# Exploring nanobody changes against a glutaredoxin domain-containing protein

The target was a glutaredoxin domain-containing protein from Mesangiospermae.

Target sequence: MALVTRLGSEYPVVIFSKSSCSMSHSIKSLLSSFGANLRVYEIDEDSNGQQMETELKALGRKPSVPAVFIGQELIGGSNEIFSLHLKGKLVPLLLNANAIWL

Starting nanobody: QWQLVESGGGLVQAGGSLRLSCTASGFTSDDTALGWYRQTAGNEREWVALISRSLGTLYADSVKGRFTISRDNAKNTVYLQMNSLKPEDTAVYYCTALKRNYRRHSPDKYWGQGTPVTVSS

Backbone model:
Amino acid sequence: MALVTRLGSEYPVVIFSKSSCSMSHSIKSLLSSFGANLRVYEIDEDSNGQQMETELKALGRKPSVPAVFIGQELIGGSNEIFSLHLKGKLVPLLLNANAIWL
Amino acid sequence: QWQLVESGGGLVQAGGSLRLSCTASGFTSDDTALGWYRQTAGNEREWVALISRSLGTLYADSVKGRFTISRDNAKNTVYLQMNSLKPEDTAVYYCTALKRNYRRHSPDKYWGQGTPVTVSS
């Protein structure tokens, strides 16, 4: 429980993903296009990956990834991120979290 | 010591244009994004536009197609060309600098003093 919450709170944007997941790639590409400074944990390549997956499921993620934290808050996965983008709310959220670097 | 000095605000009729400028002084050659926020009475500051040192731009949906942000890196000056102004664009406009901070995972954010813009109907 504490691992993903702690890691998700240590950076303005944290993404838990799998390297094989195309939707995780789409989210990373979108956020990178806005100049967001991203911390990415690829749980299929991380030594703590099983713990991360278990904890994400315990936080209600189904599927466990992608899971995106912005401003120390779990925002959700692809549906939530793309919905914010379509409503014009994603860049303001990133700015309020001090996530845009460039 | 950062200093952000805005100019160009004023009173204009709806449909008109204004050009804001802001000179950022007292910083060194770091990756710094420059931009604009605005604030109406009783509301939080609202992001308007941002431009990176490499001239990539981002705009709030409410101003896309009407406002253009640009910068002169040699002068550390950012500009906001505001066309087709509407009464809802009335606000105090703040110049913003986002400066990279390697000791933190987020930038330091700096604000100018603000320049008022009034768009009359």

All structures and effects on binding described here were computed, not measured.

## 1. K99E

The first candidate reversed the charge of the binder's K99, a CDR3 residue with no stable target contact. The change was predicted to impair binding and was dropped. E99 made no stable contact either, but the nanobody shifted. Its D31 and E44 reached target W101 and K89, respectively, while its W47 left target L95 and its H105 left target Y11 and P12. The lost packing may have outweighed the gains.

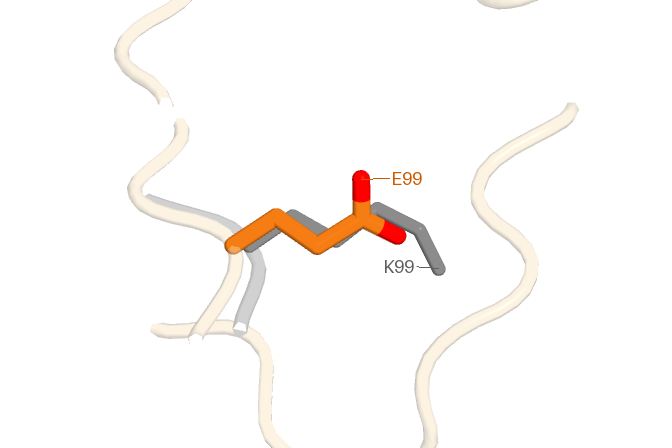
K99E, with the old binder overlaid on the new pose, the old side chain gray and the new one orange; target residues, blue in other close-ups, are too distant to appear. These views use one predicted model apiece and draw its polar contacts as dashes; the discussion ignores those that don't recur across predictions.

## 2. S106R

In CDR3, S106 rested against target N98. Arginine here was predicted to improve binding greatly, and this candidate became the baseline. R106 kept that contact, packed against target Y11 and P12, and hydrogen-bonded to the backbone of target S9. Binder R100 and Y102 also gained contacts with target W101, although some other CDR3 contacts lapsed. Arginine's length probably let it lie along the target loop while reaching a backbone oxygen.

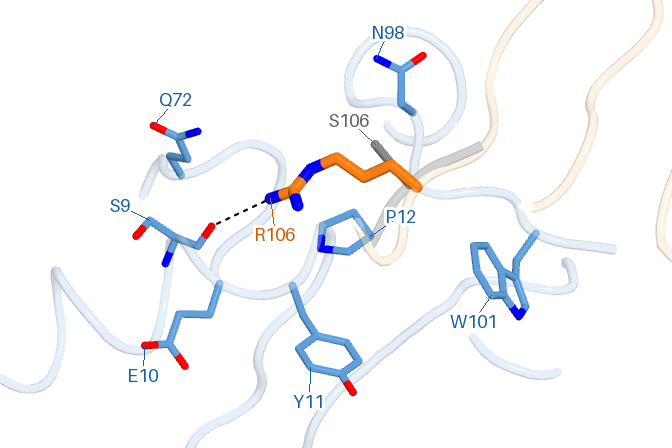
S106R among target S9, Y11, P12 and N98.

## 3. I51Y and R106T

This candidate changed both I51, a CDR2 residue without lasting target contact, and R106, which touched target S9, Y11, P12 and N98. The pair was predicted to impair binding severely and was discarded. Y51 found no stable partner, and T106 touched only target P12 and N98. Losing arginine's reach was a plausible cause, though the two changes were not tested separately.

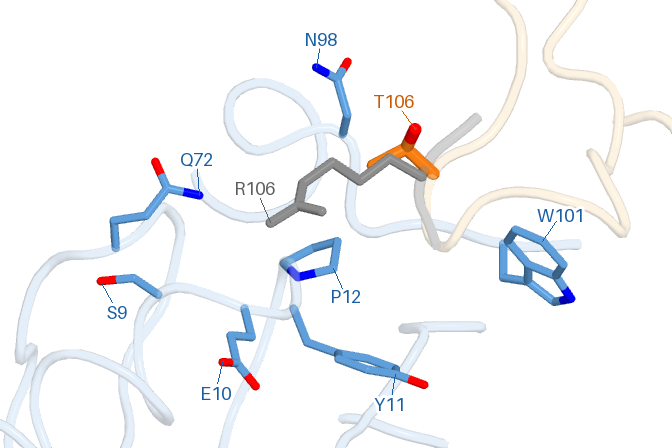
R106T with target S9, Y11, P12 and N98.

## 4. S52R

The small CDR2 residue S52 lay against target L102. Replacing it with arginine was predicted to impair binding sharply, so serine stayed. R52 hydrogen-bonded to the backbone of target F34, but neither it nor binder L50 packed against target L102, and CDR3 lost contacts with target W101. The larger side chain probably crowded the target's C-terminal end.

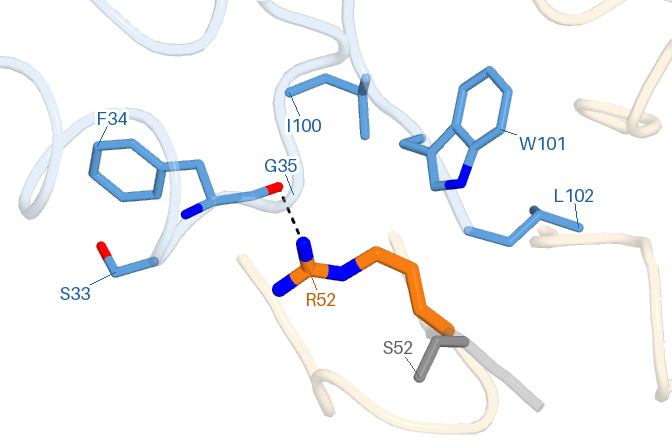
S52R near target F34, W101 and L102.

## 5. R100T

R100, in CDR3, packed against target W101 and hydrogen-bonded to its backbone. With threonine, binding was predicted to be greatly impaired, and the baseline stood. No reliable bound arrangement emerged, so new contacts could not be assigned. A short, branched side chain may have been unable to stretch along the tryptophan.

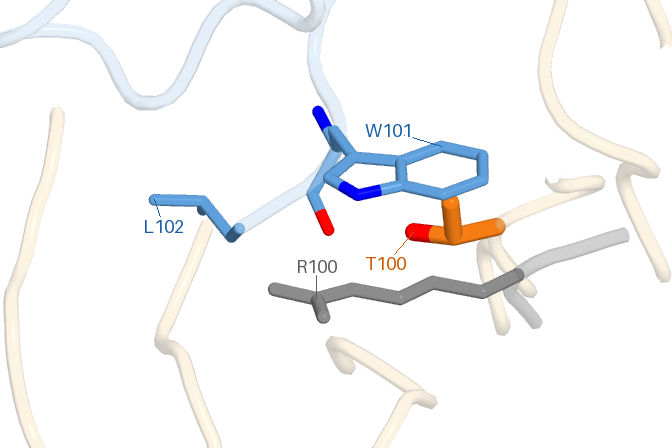
R100T overlaid on the baseline pose, beside target W101 and L102.

## 6. T32V and G56F

Neither T32 in CDR1 nor G56 in CDR2 touched the target consistently. Together, these changes were predicted to improve binding, and both entered the baseline. V32 still lacked a stable contact, whereas F56 packed against target L102 and binder P107 regained target W101. Extra nonpolar cover for the leucine may have helped, but the gain belonged to the pair.

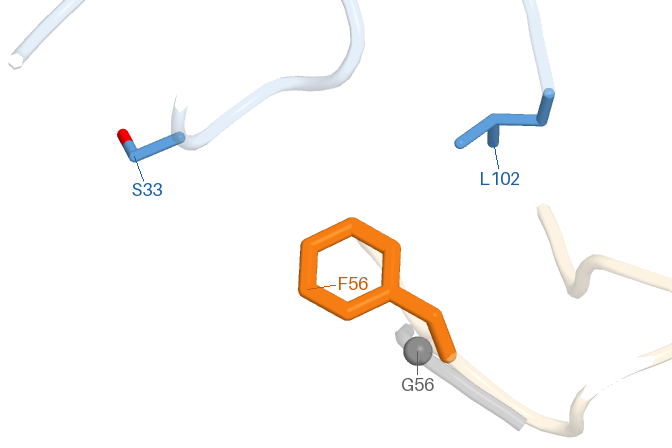
G56F beside target S33 and L102.

## 7. S52I

Binder S52, still against target L102, was next changed to isoleucine. The modelled effect was a severe impairment of binding, and the change was set aside. The nanobody could not be placed with confidence. Since both a charged and a nonpolar replacement had fared badly, limited space seemed the likeliest explanation.

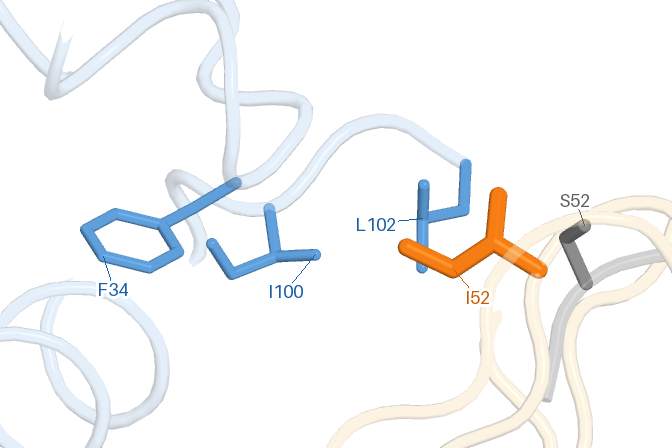
S52I superimposed on the baseline pose, with target F34, I100 and L102.

## 8. L98P

The binder's L98, in CDR3, only grazed target L95 and I100. Proline was predicted to impair binding heavily and was not kept. The complex had no dependable structure. Proline restricts the backbone and lacks an amide hydrogen, so it may have distorted the base of the loop.

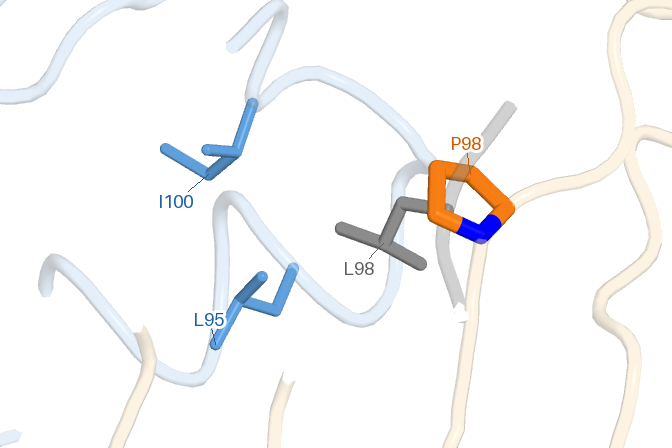
L98P laid over the baseline pose, near target L95 and I100.

## 9. N101L

Further along CDR3, N101 made only marginal contact with target W101. Leucine brought a large predicted impairment of binding, leaving the baseline unchanged. No convincing pose was found. So slight an original contact did not explain the result; the polar asparagine may instead have supported the loop's shape.

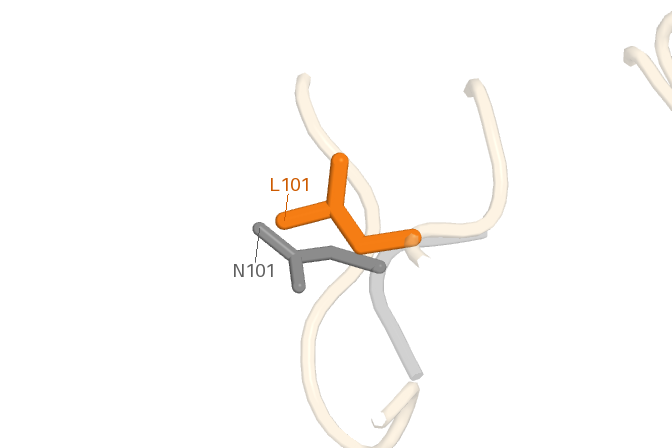
N101L overlaid on the baseline pose, with no target residue near enough to draw.

## 10. P107V

P107 in CDR3 sat against target N98 and W101. Valine was predicted to improve binding and was carried forward. V107 preserved both contacts and added a backbone-to-backbone hydrogen bond with target N98. Binder K109 also bonded to that asparagine, while binder R100 lost its hydrogen bond to target W101. Unlike proline, valine has a backbone NH to donate, which probably contributed to the gain.

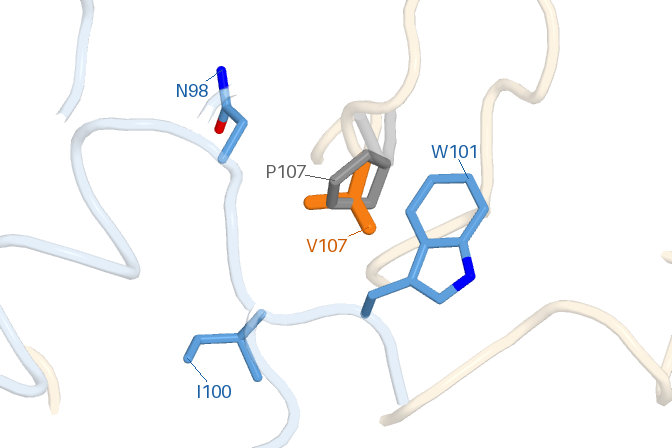
P107V with target N98, I100 and W101.

## 11. R100K

Binder R100, which still leaned on target W101, was exchanged for lysine. Predicted binding was essentially unchanged, and the baseline kept arginine. K100 packed against target W101 and L102. A long, flexible, positively charged side chain apparently sufficed, with either kind of tip.

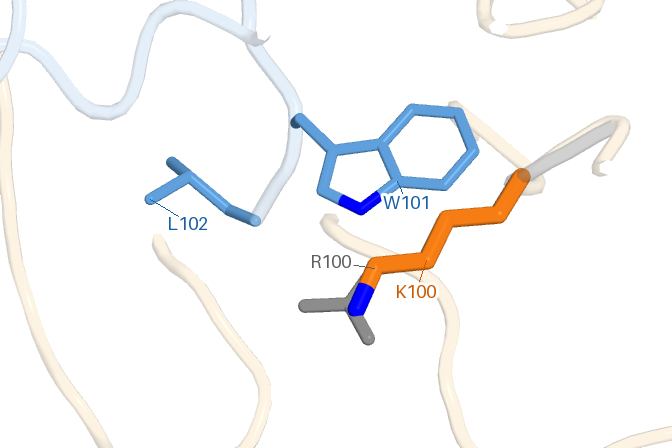
R100K next to target W101 and L102.

## 12. F56I

In CDR2, F56 covered target L102. Isoleucine was predicted to leave binding about the same, so phenylalanine remained. I56 only brushed the leucine, suggesting that close aromatic packing here was dispensable. This was further reason not to credit the ring alone for the gain in candidate 6.

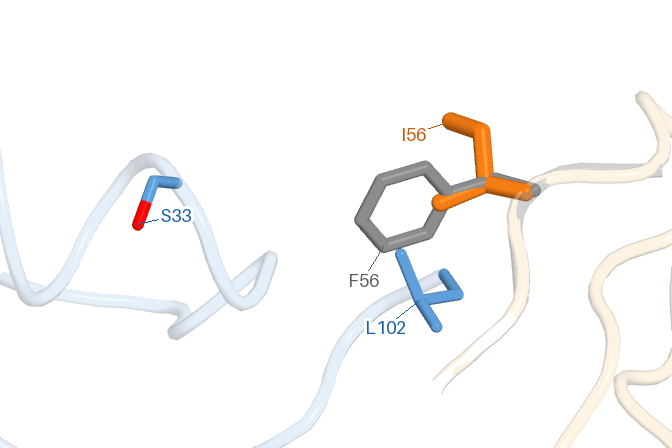
F56I near target S33 and L102.

## 13. R100Y

This candidate put an aromatic ring where binder R100 met target W101. Binding was predicted to be severely impaired, and arginine was retained. The model gave no trustworthy placement. Taken with threonine and lysine, the result suggested that the position needed flexible reach, positive charge or both, and that bulk was no substitute.

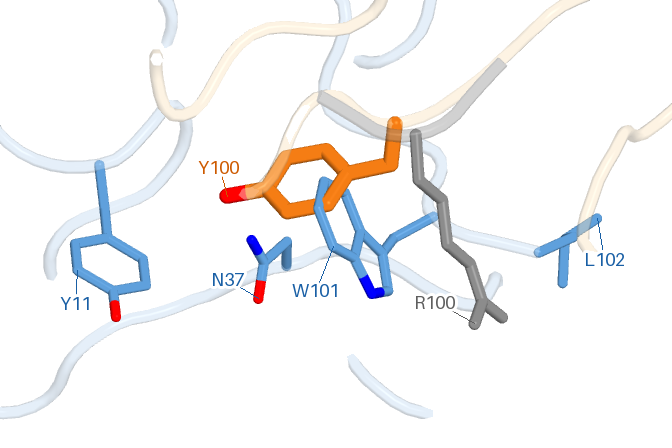
R100Y superimposed on the baseline pose, with target Y11, N37, W101 and L102.

## 14. L50F and L98G

Two binder leucines changed together: L50 in CDR2, which packed against target I100 and L102, and L98, which lightly touched target L95 and I100. The combination was predicted to impair binding greatly and was rejected. F50 contacted target L95 and L102, and the G98 backbone hydrogen-bonded to target W101. The ring may have fitted poorly, or glycine may have loosened CDR3; their effects could not be separated.

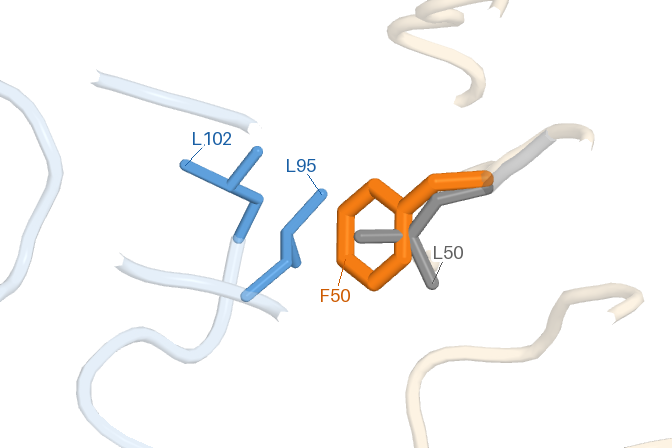
L50F with target L95 and L102, the old binder overlaid on the new pose.

## 15. N101A

Binder N101, at the fringe of target W101, was trimmed to alanine. This was predicted to impair binding, so asparagine stayed. A101 kept the same faint contact, but binder R106 lost a hydrogen bond to the backbone of target E10. As with leucine, the result suggested an indirect role for asparagine in organizing CDR3.

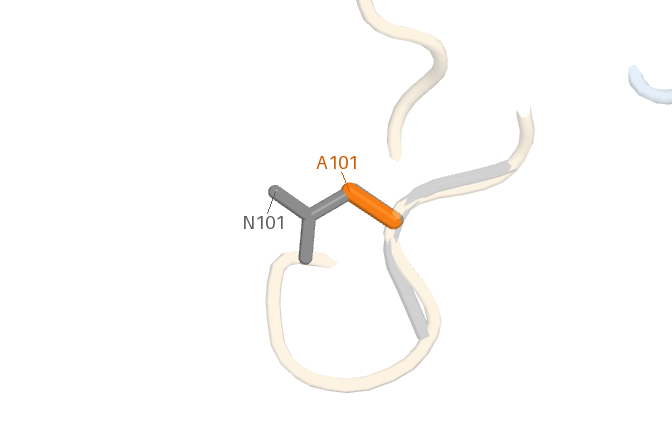
N101A, with no target residue within drawing distance.

## 16. H105D

H105 in CDR3 packed against and hydrogen-bonded to target Y11, while its backbone bonded to target N37. The prediction for aspartate was impaired binding, and the baseline held. D105 retained the packing and backbone bond but lost the hydrogen bond to the tyrosine, and binder R106 lost its bond to target S9. Histidine's ring probably suited this site better than a short acid near target E10.

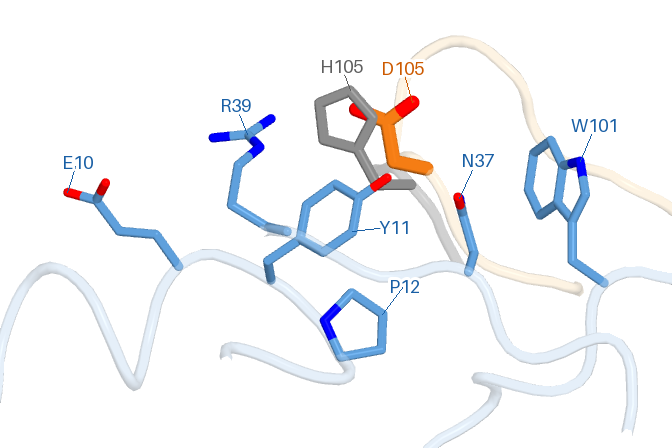
H105D among target E10, Y11, P12 and N37.

## 17. S52R and K109G

Binder S52 touched target L102, while K109 in CDR3 hydrogen-bonded to target N98 and the backbone of target L95. Changing both was predicted to impair binding drastically, and neither change was adopted. The bound arrangement was too uncertain to interpret. S52R had already fared badly alone on an earlier baseline, so the cost of removing the lysine remained unknown.

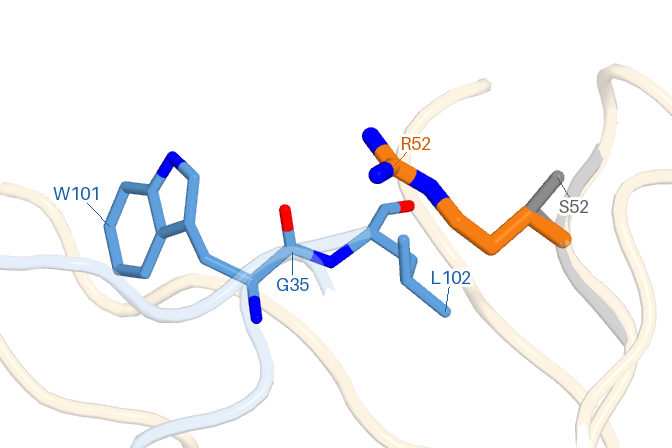
S52R laid over the baseline pose, beside target G35, W101 and L102.

## 18. L50H

Binder L50 nestled against target I100 and L102. Histidine in its place was predicted to impair binding and was not taken forward. H50 made only glancing contact with target L102. A flat, polar ring was probably a poor match for these aliphatic side chains.

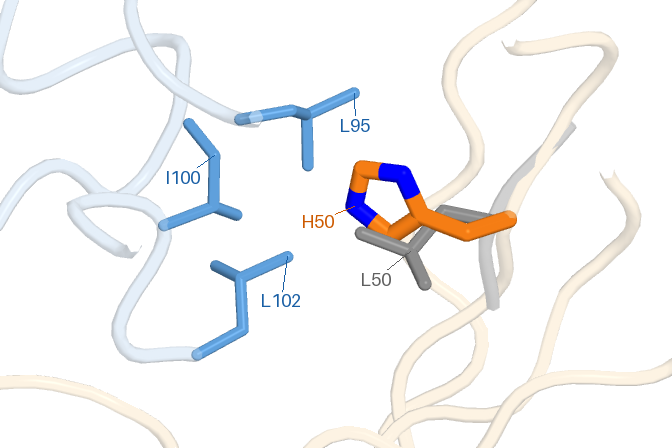
L50H with target L95, I100 and L102.

## What the predictions favored

The best design was candidate 10, carrying T32V, G56F, S106R and P107V. Together these were predicted to improve binding greatly over the starting nanobody, with a confidently modelled interface.

Final nanobody: QWQLVESGGGLVQAGGSLRLSCTASGFTSDDVALGWYRQTAGNEREWVALISRSLFTLYADSVKGRFTISRDNAKNTVYLQMNSLKPEDTAVYYCTALKRNYRRHRVDKYWGQGTPVTVSS

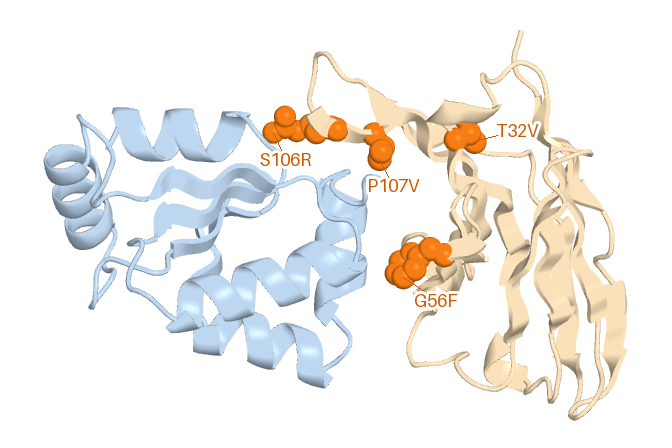
The final complex, with the target pale blue, the binder pale orange and the side chains that differ from the start as orange spheres.

The predictions favored nonpolar cover for the target's C-terminal region. Framework W47 lay against the target helix at V91, P92 and L95, while binder L50, S52 and F56 gathered around target L102. Leucine was preferred at 50 and a small residue at 52, whereas 56 accepted phenylalanine or isoleucine.

In CDR3, they favored a long, positive side chain at 100, which joined Y102 against target W101, and histidine at 105 against target Y11. Arginine at 106 reached the target backbone from S9 to Y11. Valine at 107 offered a backbone hydrogen bond to target N98, with binder K109 bonding to target L95 and N98.

The changes they disfavored in the binder were bulk at 52, histidine at 50, proline at 98, acidic residues at 99 or 105, threonine or tyrosine at 100, and nonpolar replacements for N101. Even CDR3 residues that scarcely met the target mattered to predicted binding, perhaps because they held their neighbors in position.